# Reshaping a nanobody's interface with a YokE-like PH domain

The nanobody covers a face of β-strands and adjoining loops on a YokE-like PH domain-containing protein from Actinomycetes. The surface is rich in aromatic side chains and glycines, with an arginine to one side.

Target sequence: MPVPRPLRERCREFLGIDGEIRYIFPALAFGGGAGFIFVVTDDQVAVISTGAMSRGTPRSVWGSYPRGTRIGPVETGVGASFEFGGAVFELDDEYVPVVNAADAEIFARDSLPRDPLPDL

Starting nanobody: EVQLVESGGGLVQAGGSLRLSCAASGFLSKKSINYWYRQAPGKQRVVVASIDDDGGTDYSNSVKGRFTISRDNAKNTVYLQMNSLKPEDTAVYYCARLDPYDGRFYSHWGQGTQVTVSS

Predicted complex (target, then binder):
């Protein structure tokens, strides 16, 4: 009997990576019709197509970008969305913190409200 | 530069069939995903079928088992075979294409073709 695989494990196998997946989130482009998974590792942002309705089934790598590539900002008005690679992506609100965390790992000082920080 | 042209729409009675075609021209990426969307009166445009670069297909639950997306790479044409049509399938149908190229994602749309299913 096959055991269901978590999204993270399926993407690891599909990309053939041994390292840590630091952040992962699904997103939709194209008015909700195009499914993608963003996978963030130490050295890249990979954008994996899952087809129109099958969000958990990787099908092809559509882009691989240097880790320093900004993913957000996420616009949060009526729903959550961001622009990446010239396309608008929509994501469930539960993943907004994931996008913010991925960007903050690289751009933290520019992304946070100012307060005094101790010199260390 | 990429152009998509739909054909095959029309008026059909419930239970009938139609085949839509979407001919593509211009520079076409190998990694593209092709889609059929529809927009019913007063509703948002929604995806009904897709076919990816490896030939994998997906369908919305409302059309699964009745509609079949296919393509002919030699003709750069994507098809939607619509069987067992219902009045709720009445909509403008659009073909669409998403092309990854040079680190960016490009979307292309046809002009739409009307499908009307009478009871």
């Amino acid at each position: 009997m096959p055991v269901p695989r978590p999204l993270r494990e399926r993407c690891r196998e599909f990309l053939g990576i041994d390292g840590e997946i630091r952040y992962i989130f699904p997103a939709l482009a194209f008015g909700g019709g195009a499914g993608f998974i963003f996978v963030v590792t130490d050295d890249q942002v990979a954008v994996i197509s899952t087809g129109a309705m099958s969000r958990g089934t990787p099908r092809s790598v559509w882009g691989s970008y240097p880790r320093g590539t900004r993913i957000g900002p996420v616009e949060t008005g009526v729903g959550a969305s961001f622009e990446f690679g010239g396309a608008v992506f929509e994501l469930d609100d539960e993943y907004v913190p994931v996008v913010n965390a991925a960007d903050a790992e690289i751009f933290a000082r520019d992304s946070l409200p100012r307060d005094p920080l101790p010199d260390l | 530069e990429v152009q998509l042209v739909e054909s095959g729409g029309g008026l059909v009675q419930a239970g009938g069939s139609l085949r839509l075609s979407c001919a593509a021209s211009g520079f076409l990426s190998k990694k593209s995903i092709n889609y059929w969307y529809r927009q019913a009166p007063g509703k948002q445009r929604v995806v009904v079928a897709s076919i990816d670069d490896d030939g994998g297909t997906d369908y919305s639950n409302s059309v699964k088992g009745r509609f079949t997306i296919s393509r002919d790479n030699a003709k750069n044409t994507v098809y939607l075979q619509m069987n067992s049509l219902k009045p709720e399938d009445t909509a403008v149908y659009y073909c669409a294409r998403l092309d990854p190229y040079d680190g960016r994602f490009y979307s292309h749309w046809g002009q739409g073709t009307q499908v009307t299913v009478s009871s």

All structures and binding outcomes here are computational predictions, not measurements. Numbering is sequential along each chain, not by an antibody scheme.

At the start, binder Y35, Y37, A96, S107 and W109 gather around target F30, while binder I33, L98, P100 and F105 meet target W62. CDR2 lies along the target's A52–S54 loop and R59. Each mutant is built on, and compared with, the best design so far, called the reference.

## S50→Y/R104→L

S50 in CDR2 hydrogen-bonds to the backbone of target A52, and R104 in CDR3 rests against target G85. Predicted affinity declines from the reference. No reliable pose emerges, though tyrosine may be too bulky so near the target's backbone.

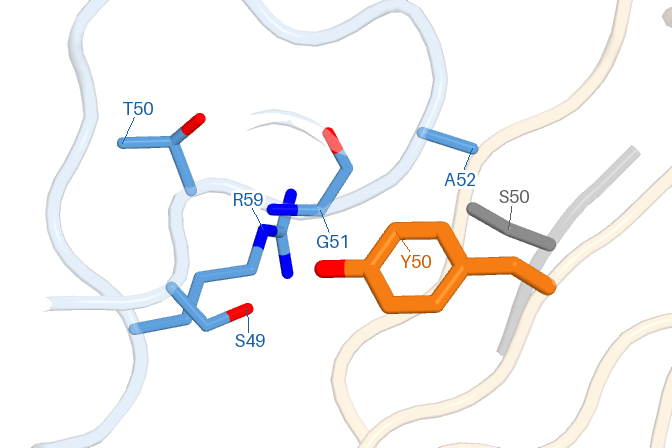
S50→Y, with the old side chain gray, the new one orange, and target S49–A52 and R59 blue. Here and below, any dashes link polar atoms that lie close in one sampled model; the description keeps to bonds found in a majority of the models.

## G56→F/S107→P

G56 in CDR2 only grazes target R59, and S107 in CDR3 touches target F30. The pair greatly boosts predicted affinity, and this mutant becomes the reference. F56 now lies against R59, while P107 keeps the F30 contact. An aromatic ring suits arginine's flat, charged group, and proline may stiffen CDR3, but their contributions cannot be separated.

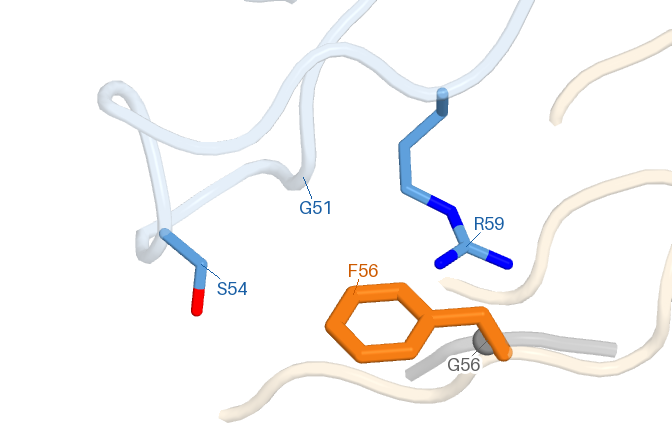
G56→F beside target G51, S54 and R59.

## Y35→N/G103→P

Y35 in CDR1 contacts target F30 and A34, and the backbone of G103 in CDR3 hydrogen-bonds to target Y65. These replacements strongly disfavor modelled binding and leave the placement uncertain. Asparagine offers much less packing surface, while proline restricts the backbone and removes its amide hydrogen. Either could be responsible.

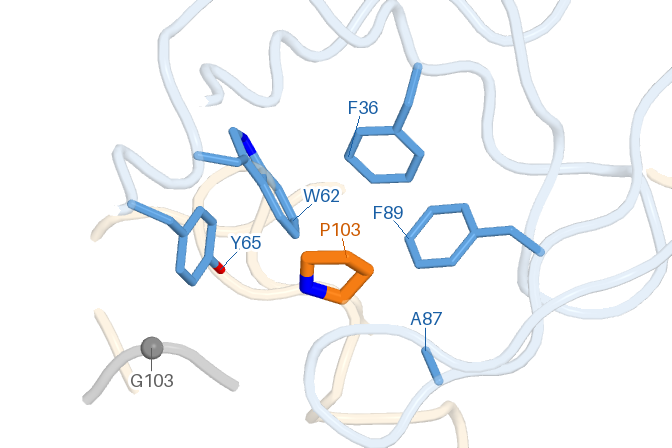
G103→P laid onto the earlier pose, with target F36, W62, Y65, A87 and F89.

## I33→Q/D58→F

I33 in CDR1 leans on target W62. D58 in CDR2 hydrogen-bonds to the backbone of target A52, M53 and S54, and to the S54 side chain. With both replaced, computed affinity falls sharply. There is no dependable pose to inspect, but phenylalanine cannot make aspartate's hydrogen bonds, and glutamine brings polarity to a hydrophobic contact.

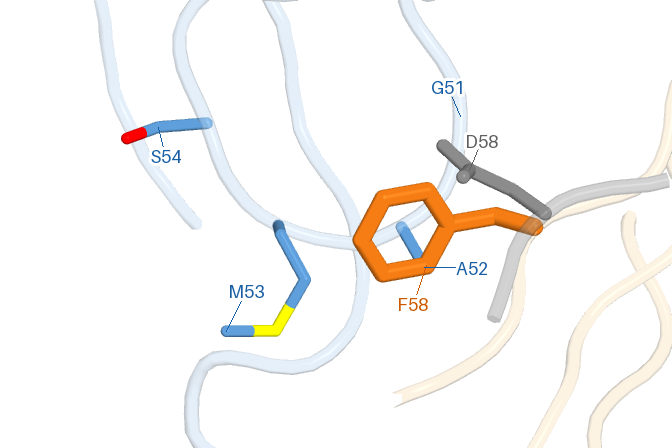
D58→F beside target G51–S54.

## D58→W/A96→M

D58 holds that same target loop, and A96 in CDR3 touches target F30. According to the prediction, this pair makes the binder far worse at holding the target. W58 meets target A52 and M53 without the hydrogen bonds. M96 still reaches F30, but the pose shifts and binder Y35 and W109 lose it. Lost polar anchoring, crowding or both probably displace the nanobody.

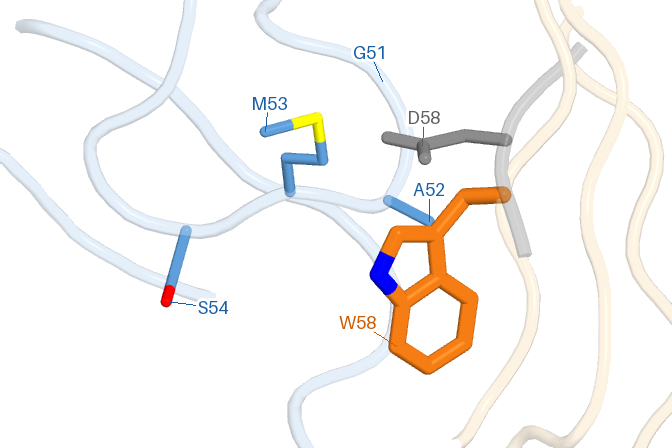
D58→W beside target G51–S54.

## I33→K/R104→Y

I33 contacts target W62, and R104 contacts target G85. In this mutant, the predicted hold is much weaker. Yet K33 keeps W62 and hydrogen-bonds to the backbone of target T50, while Y104 spans target G85 and G86. The contacts do not explain the loss, although partly burying lysine's charge could be costly.

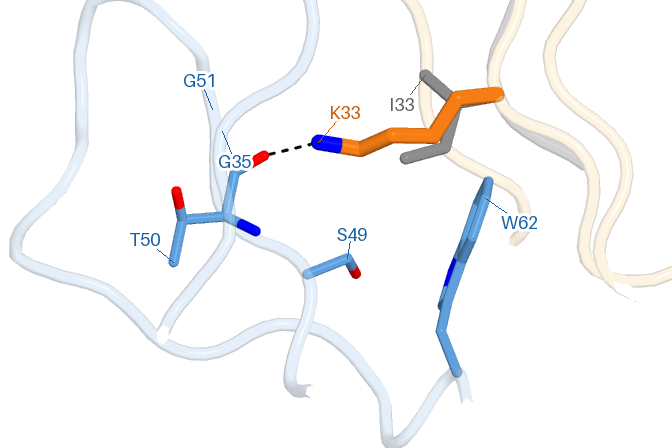
I33→K among target G35, S49–G51 and W62.

## I33→L/G103→R

I33 sits against target W62, and G103 bonds through its backbone to target Y65. Expected affinity drops far below the reference. L33 adds target F36 and S49, but R103 touches Y65 without the hydrogen bond. Binder K31 and Y37 also lose their packing against target W62 and F30, respectively. Those losses may outweigh the added contacts.

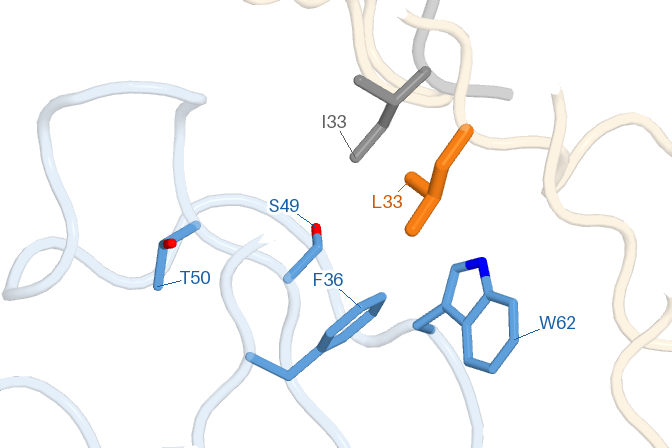
I33→L with target F36, S49, T50 and W62.

## S32→Y/S50→L

S32 in CDR1 scarcely reaches target W62, and S50 has no consistent partner in this reference. The pair severely compromises predicted affinity, and no trustworthy pose results. Both mutants that enlarge position 50 fare poorly, suggesting limited room, though each carries a second replacement.

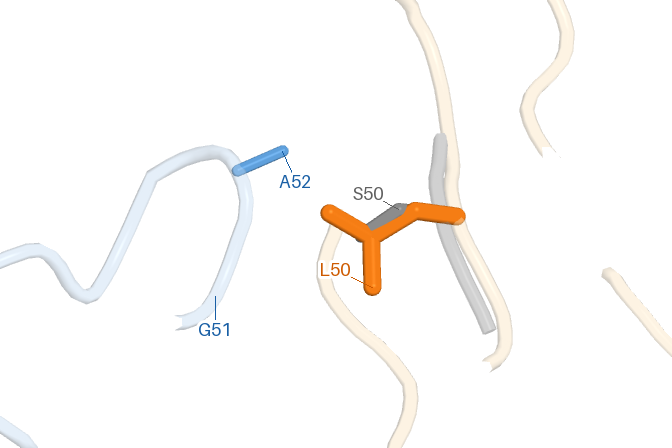
S50→L laid onto the earlier pose, beside target G51 and A52.

## D52→F/P100→Y

D52 in CDR2 forms a salt bridge with target R59, and P100 in CDR3 rests on target W62. The pair favors modelled binding, and this mutant becomes the reference. F52 covers target T50, G51 and R59, while binder D54 takes over the salt bridge. Y100 keeps W62, adds target G63 and hydrogen-bonds to target Y65. The gain plausibly comes from broader packing with the charge pairing preserved, but neither replacement can be credited alone.

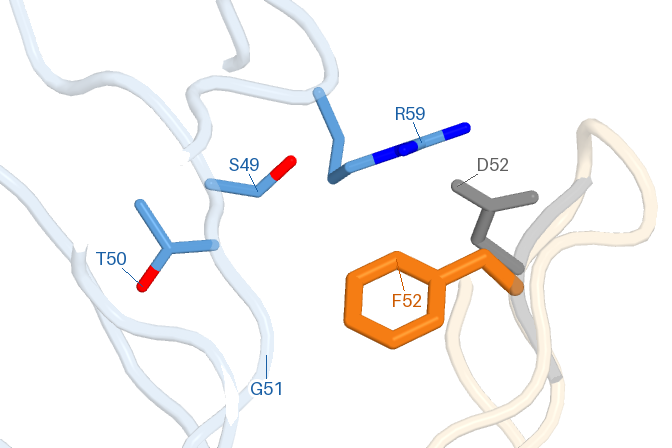
D52→F beside target S49–G51 and R59.

## Y35→K/Y100→I

Y35 lies against target F30, G33 and A34, and Y100 engages target W62, G63 and Y65. With both tyrosines replaced, computed affinity falls steeply, and the binding geometry is unresolved. Lysine would put a charge in a nonpolar patch, and isoleucine lacks a hydroxyl to offer Y65, so both may contribute.

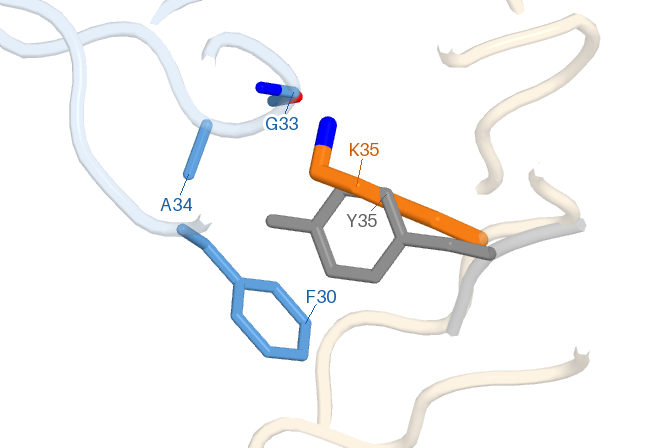
Y35→K laid onto the earlier pose, with target F30, G33 and A34.

## Y100→E/F105→P

Y100 spans target W62, G63 and Y65. F105 in CDR3 nestles among target F36, W62, A87 and F89, with a backbone-to-backbone hydrogen bond to target G85. The prediction makes this mutant worse at holding the target. E100 retains only W62, and P105 only W62 and A87. Binder R104 now bonds to the G85 backbone, apparently too little to offset losing both rings.

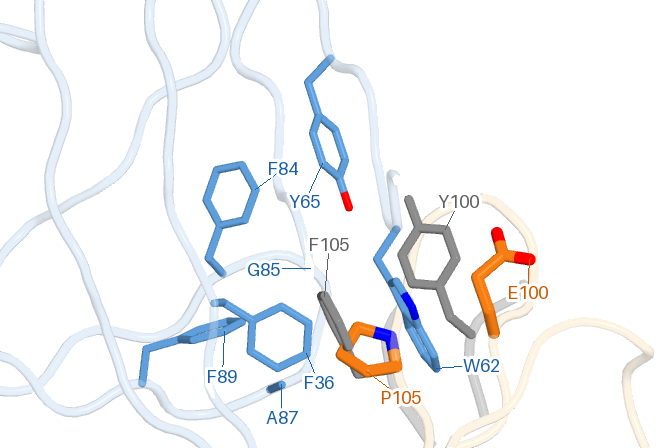
F105→P and Y100→E with target F36, W62, Y65, G85, A87 and F89.

## Y59→G/F105→L

The binder's Y59, in CDR2, just brushes target M53, while F105 occupies the hydrophobic patch beside target W62. Here the modelled hold is weaker. L105 preserves the backbone bond to target G85 and much of the packing, but misses target F89. Leucine may underfill the site, and glycine may loosen CDR2.

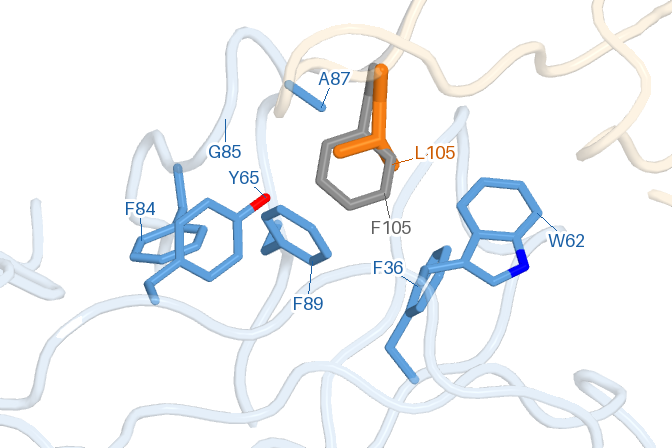
F105→L with target F36, W62, G85, A87 and F89.

## F56→W/G103→S

F56 lies on target R59, and G103 bonds to target Y65. Predicted affinity is about level with the reference, which is retained. W56 extends to target G51, S54 and T57, and S103 touches Y65 while keeping the backbone bond. Binder D58 loses its G51 contact. Both replacements appear tolerated together, with no net benefit from the added surface.

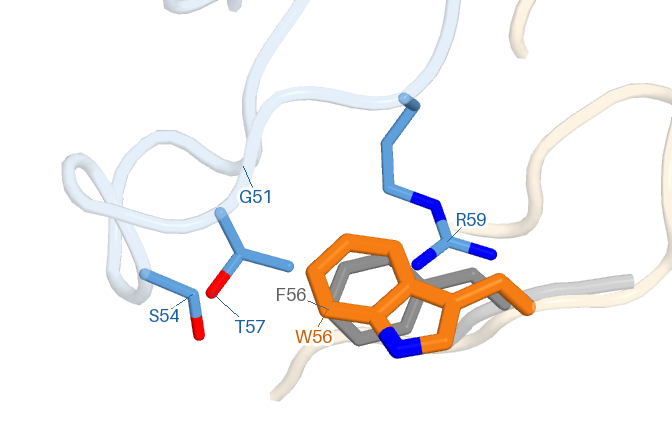
F56→W beside target G51, S54, T57 and R59.

## F56→I/Y100→P

F56 contacts target R59, and Y100, here returned to its starting proline, contacts target W62, G63 and Y65. The pair badly compromises computed affinity. I56 still meets R59, but P100 reaches only W62, and binder D54 loses its salt bridge. This supports a role for aromatic rings at one or both positions.

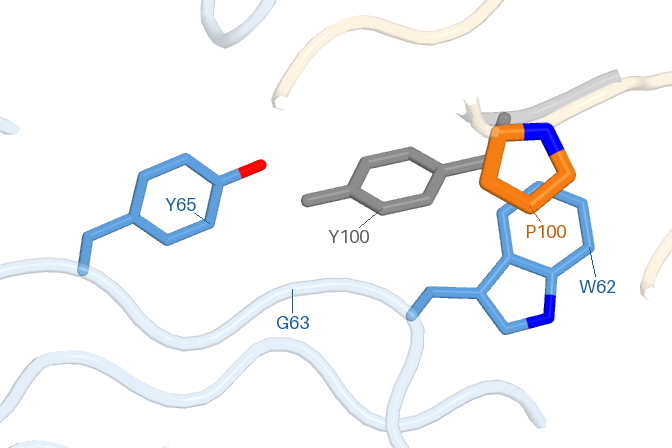
Y100→P beside target W62, G63 and Y65.

## G103→I/P107→L

G103 bonds to target Y65, and P107 sits against target F30. Applied to the reference, the pair disfavors predicted binding. Both interactions survive and I103 adds packing against Y65, although binder Y35 loses target G33. The contacts explain little; glycine and proline may help set the shape of CDR3.

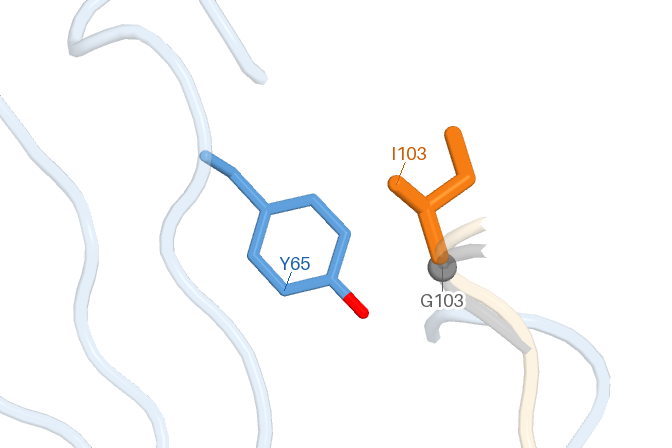
G103→I beside target Y65.

## F52→R/F56→M

Both phenylalanines contact target R59, and F52 also covers target T50 and G51. In this mutant, the expected hold is far weaker. M56 keeps R59, and R52 hydrogen-bonds to target S49 and the T50 backbone. However, R52 puts its positive charge close to R59, and binder Y37 and V47 lose packing. Repulsion is a likely contributor, alongside the loss of both rings.

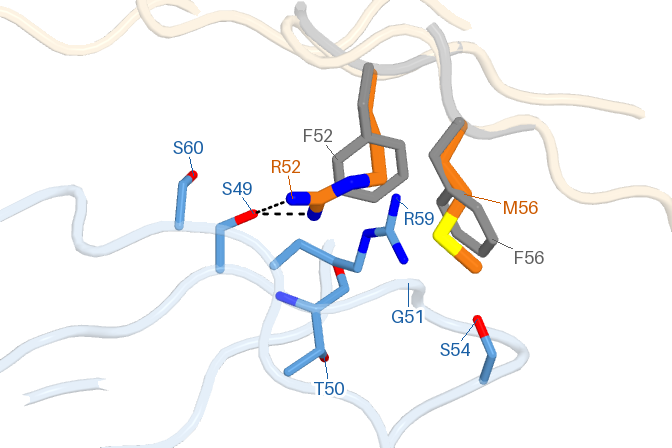
F52→R and F56→M with target S49–G51, S54, R59 and S60.

## The final design: D52→F/G56→F/P100→Y/S107→P

The best design carries G56→F/S107→P and D52→F/P100→Y. It is predicted to bind far better than the starting nanobody, with a confidently modelled interface.

Final sequence: EVQLVESGGGLVQAGGSLRLSCAASGFLSKKSINYWYRQAPGKQRVVVASIFDDGFTDYSNSVKGRFTISRDNAKNTVYLQMNSLKPEDTAVYYCARLDYYDGRFYPHWGQGTQVTVSS

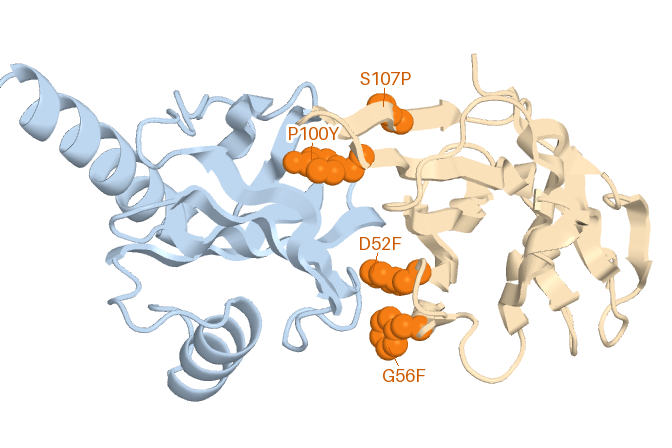
The final complex, with the target pale blue, the binder pale orange and the side chains that differ from the start as orange spheres.

## What this target wants

Because every mutant changes two residues, preferences at single positions remain inferences. The predictions favor hydrophobic and aromatic packing around the target's two central rings: binder Y35, Y37, A96, P107 and W109 around F30, and binder I33, L98, Y100 and F105 around W62. Tyrosine at binder position 100 also bonds to target Y65, and phenylalanine at 105 reaches target F89.

Around target R59, they favor aromatic rings at binder positions 52 and 56, with binder D54 supplying the opposite charge. They also favor keeping the polar anchors: binder D58 on the target's A52–S54 loop, and the backbones of binder G103 and F105 on target Y65 and G85, respectively.

On the binder, the predictions argue against positive charge at 33, 35 or 52, bulk at 50, 58 or 96, and proline at 103 or 105. Position 103 seems best kept small. Extra contacts appear to be worth little if they disturb these anchors.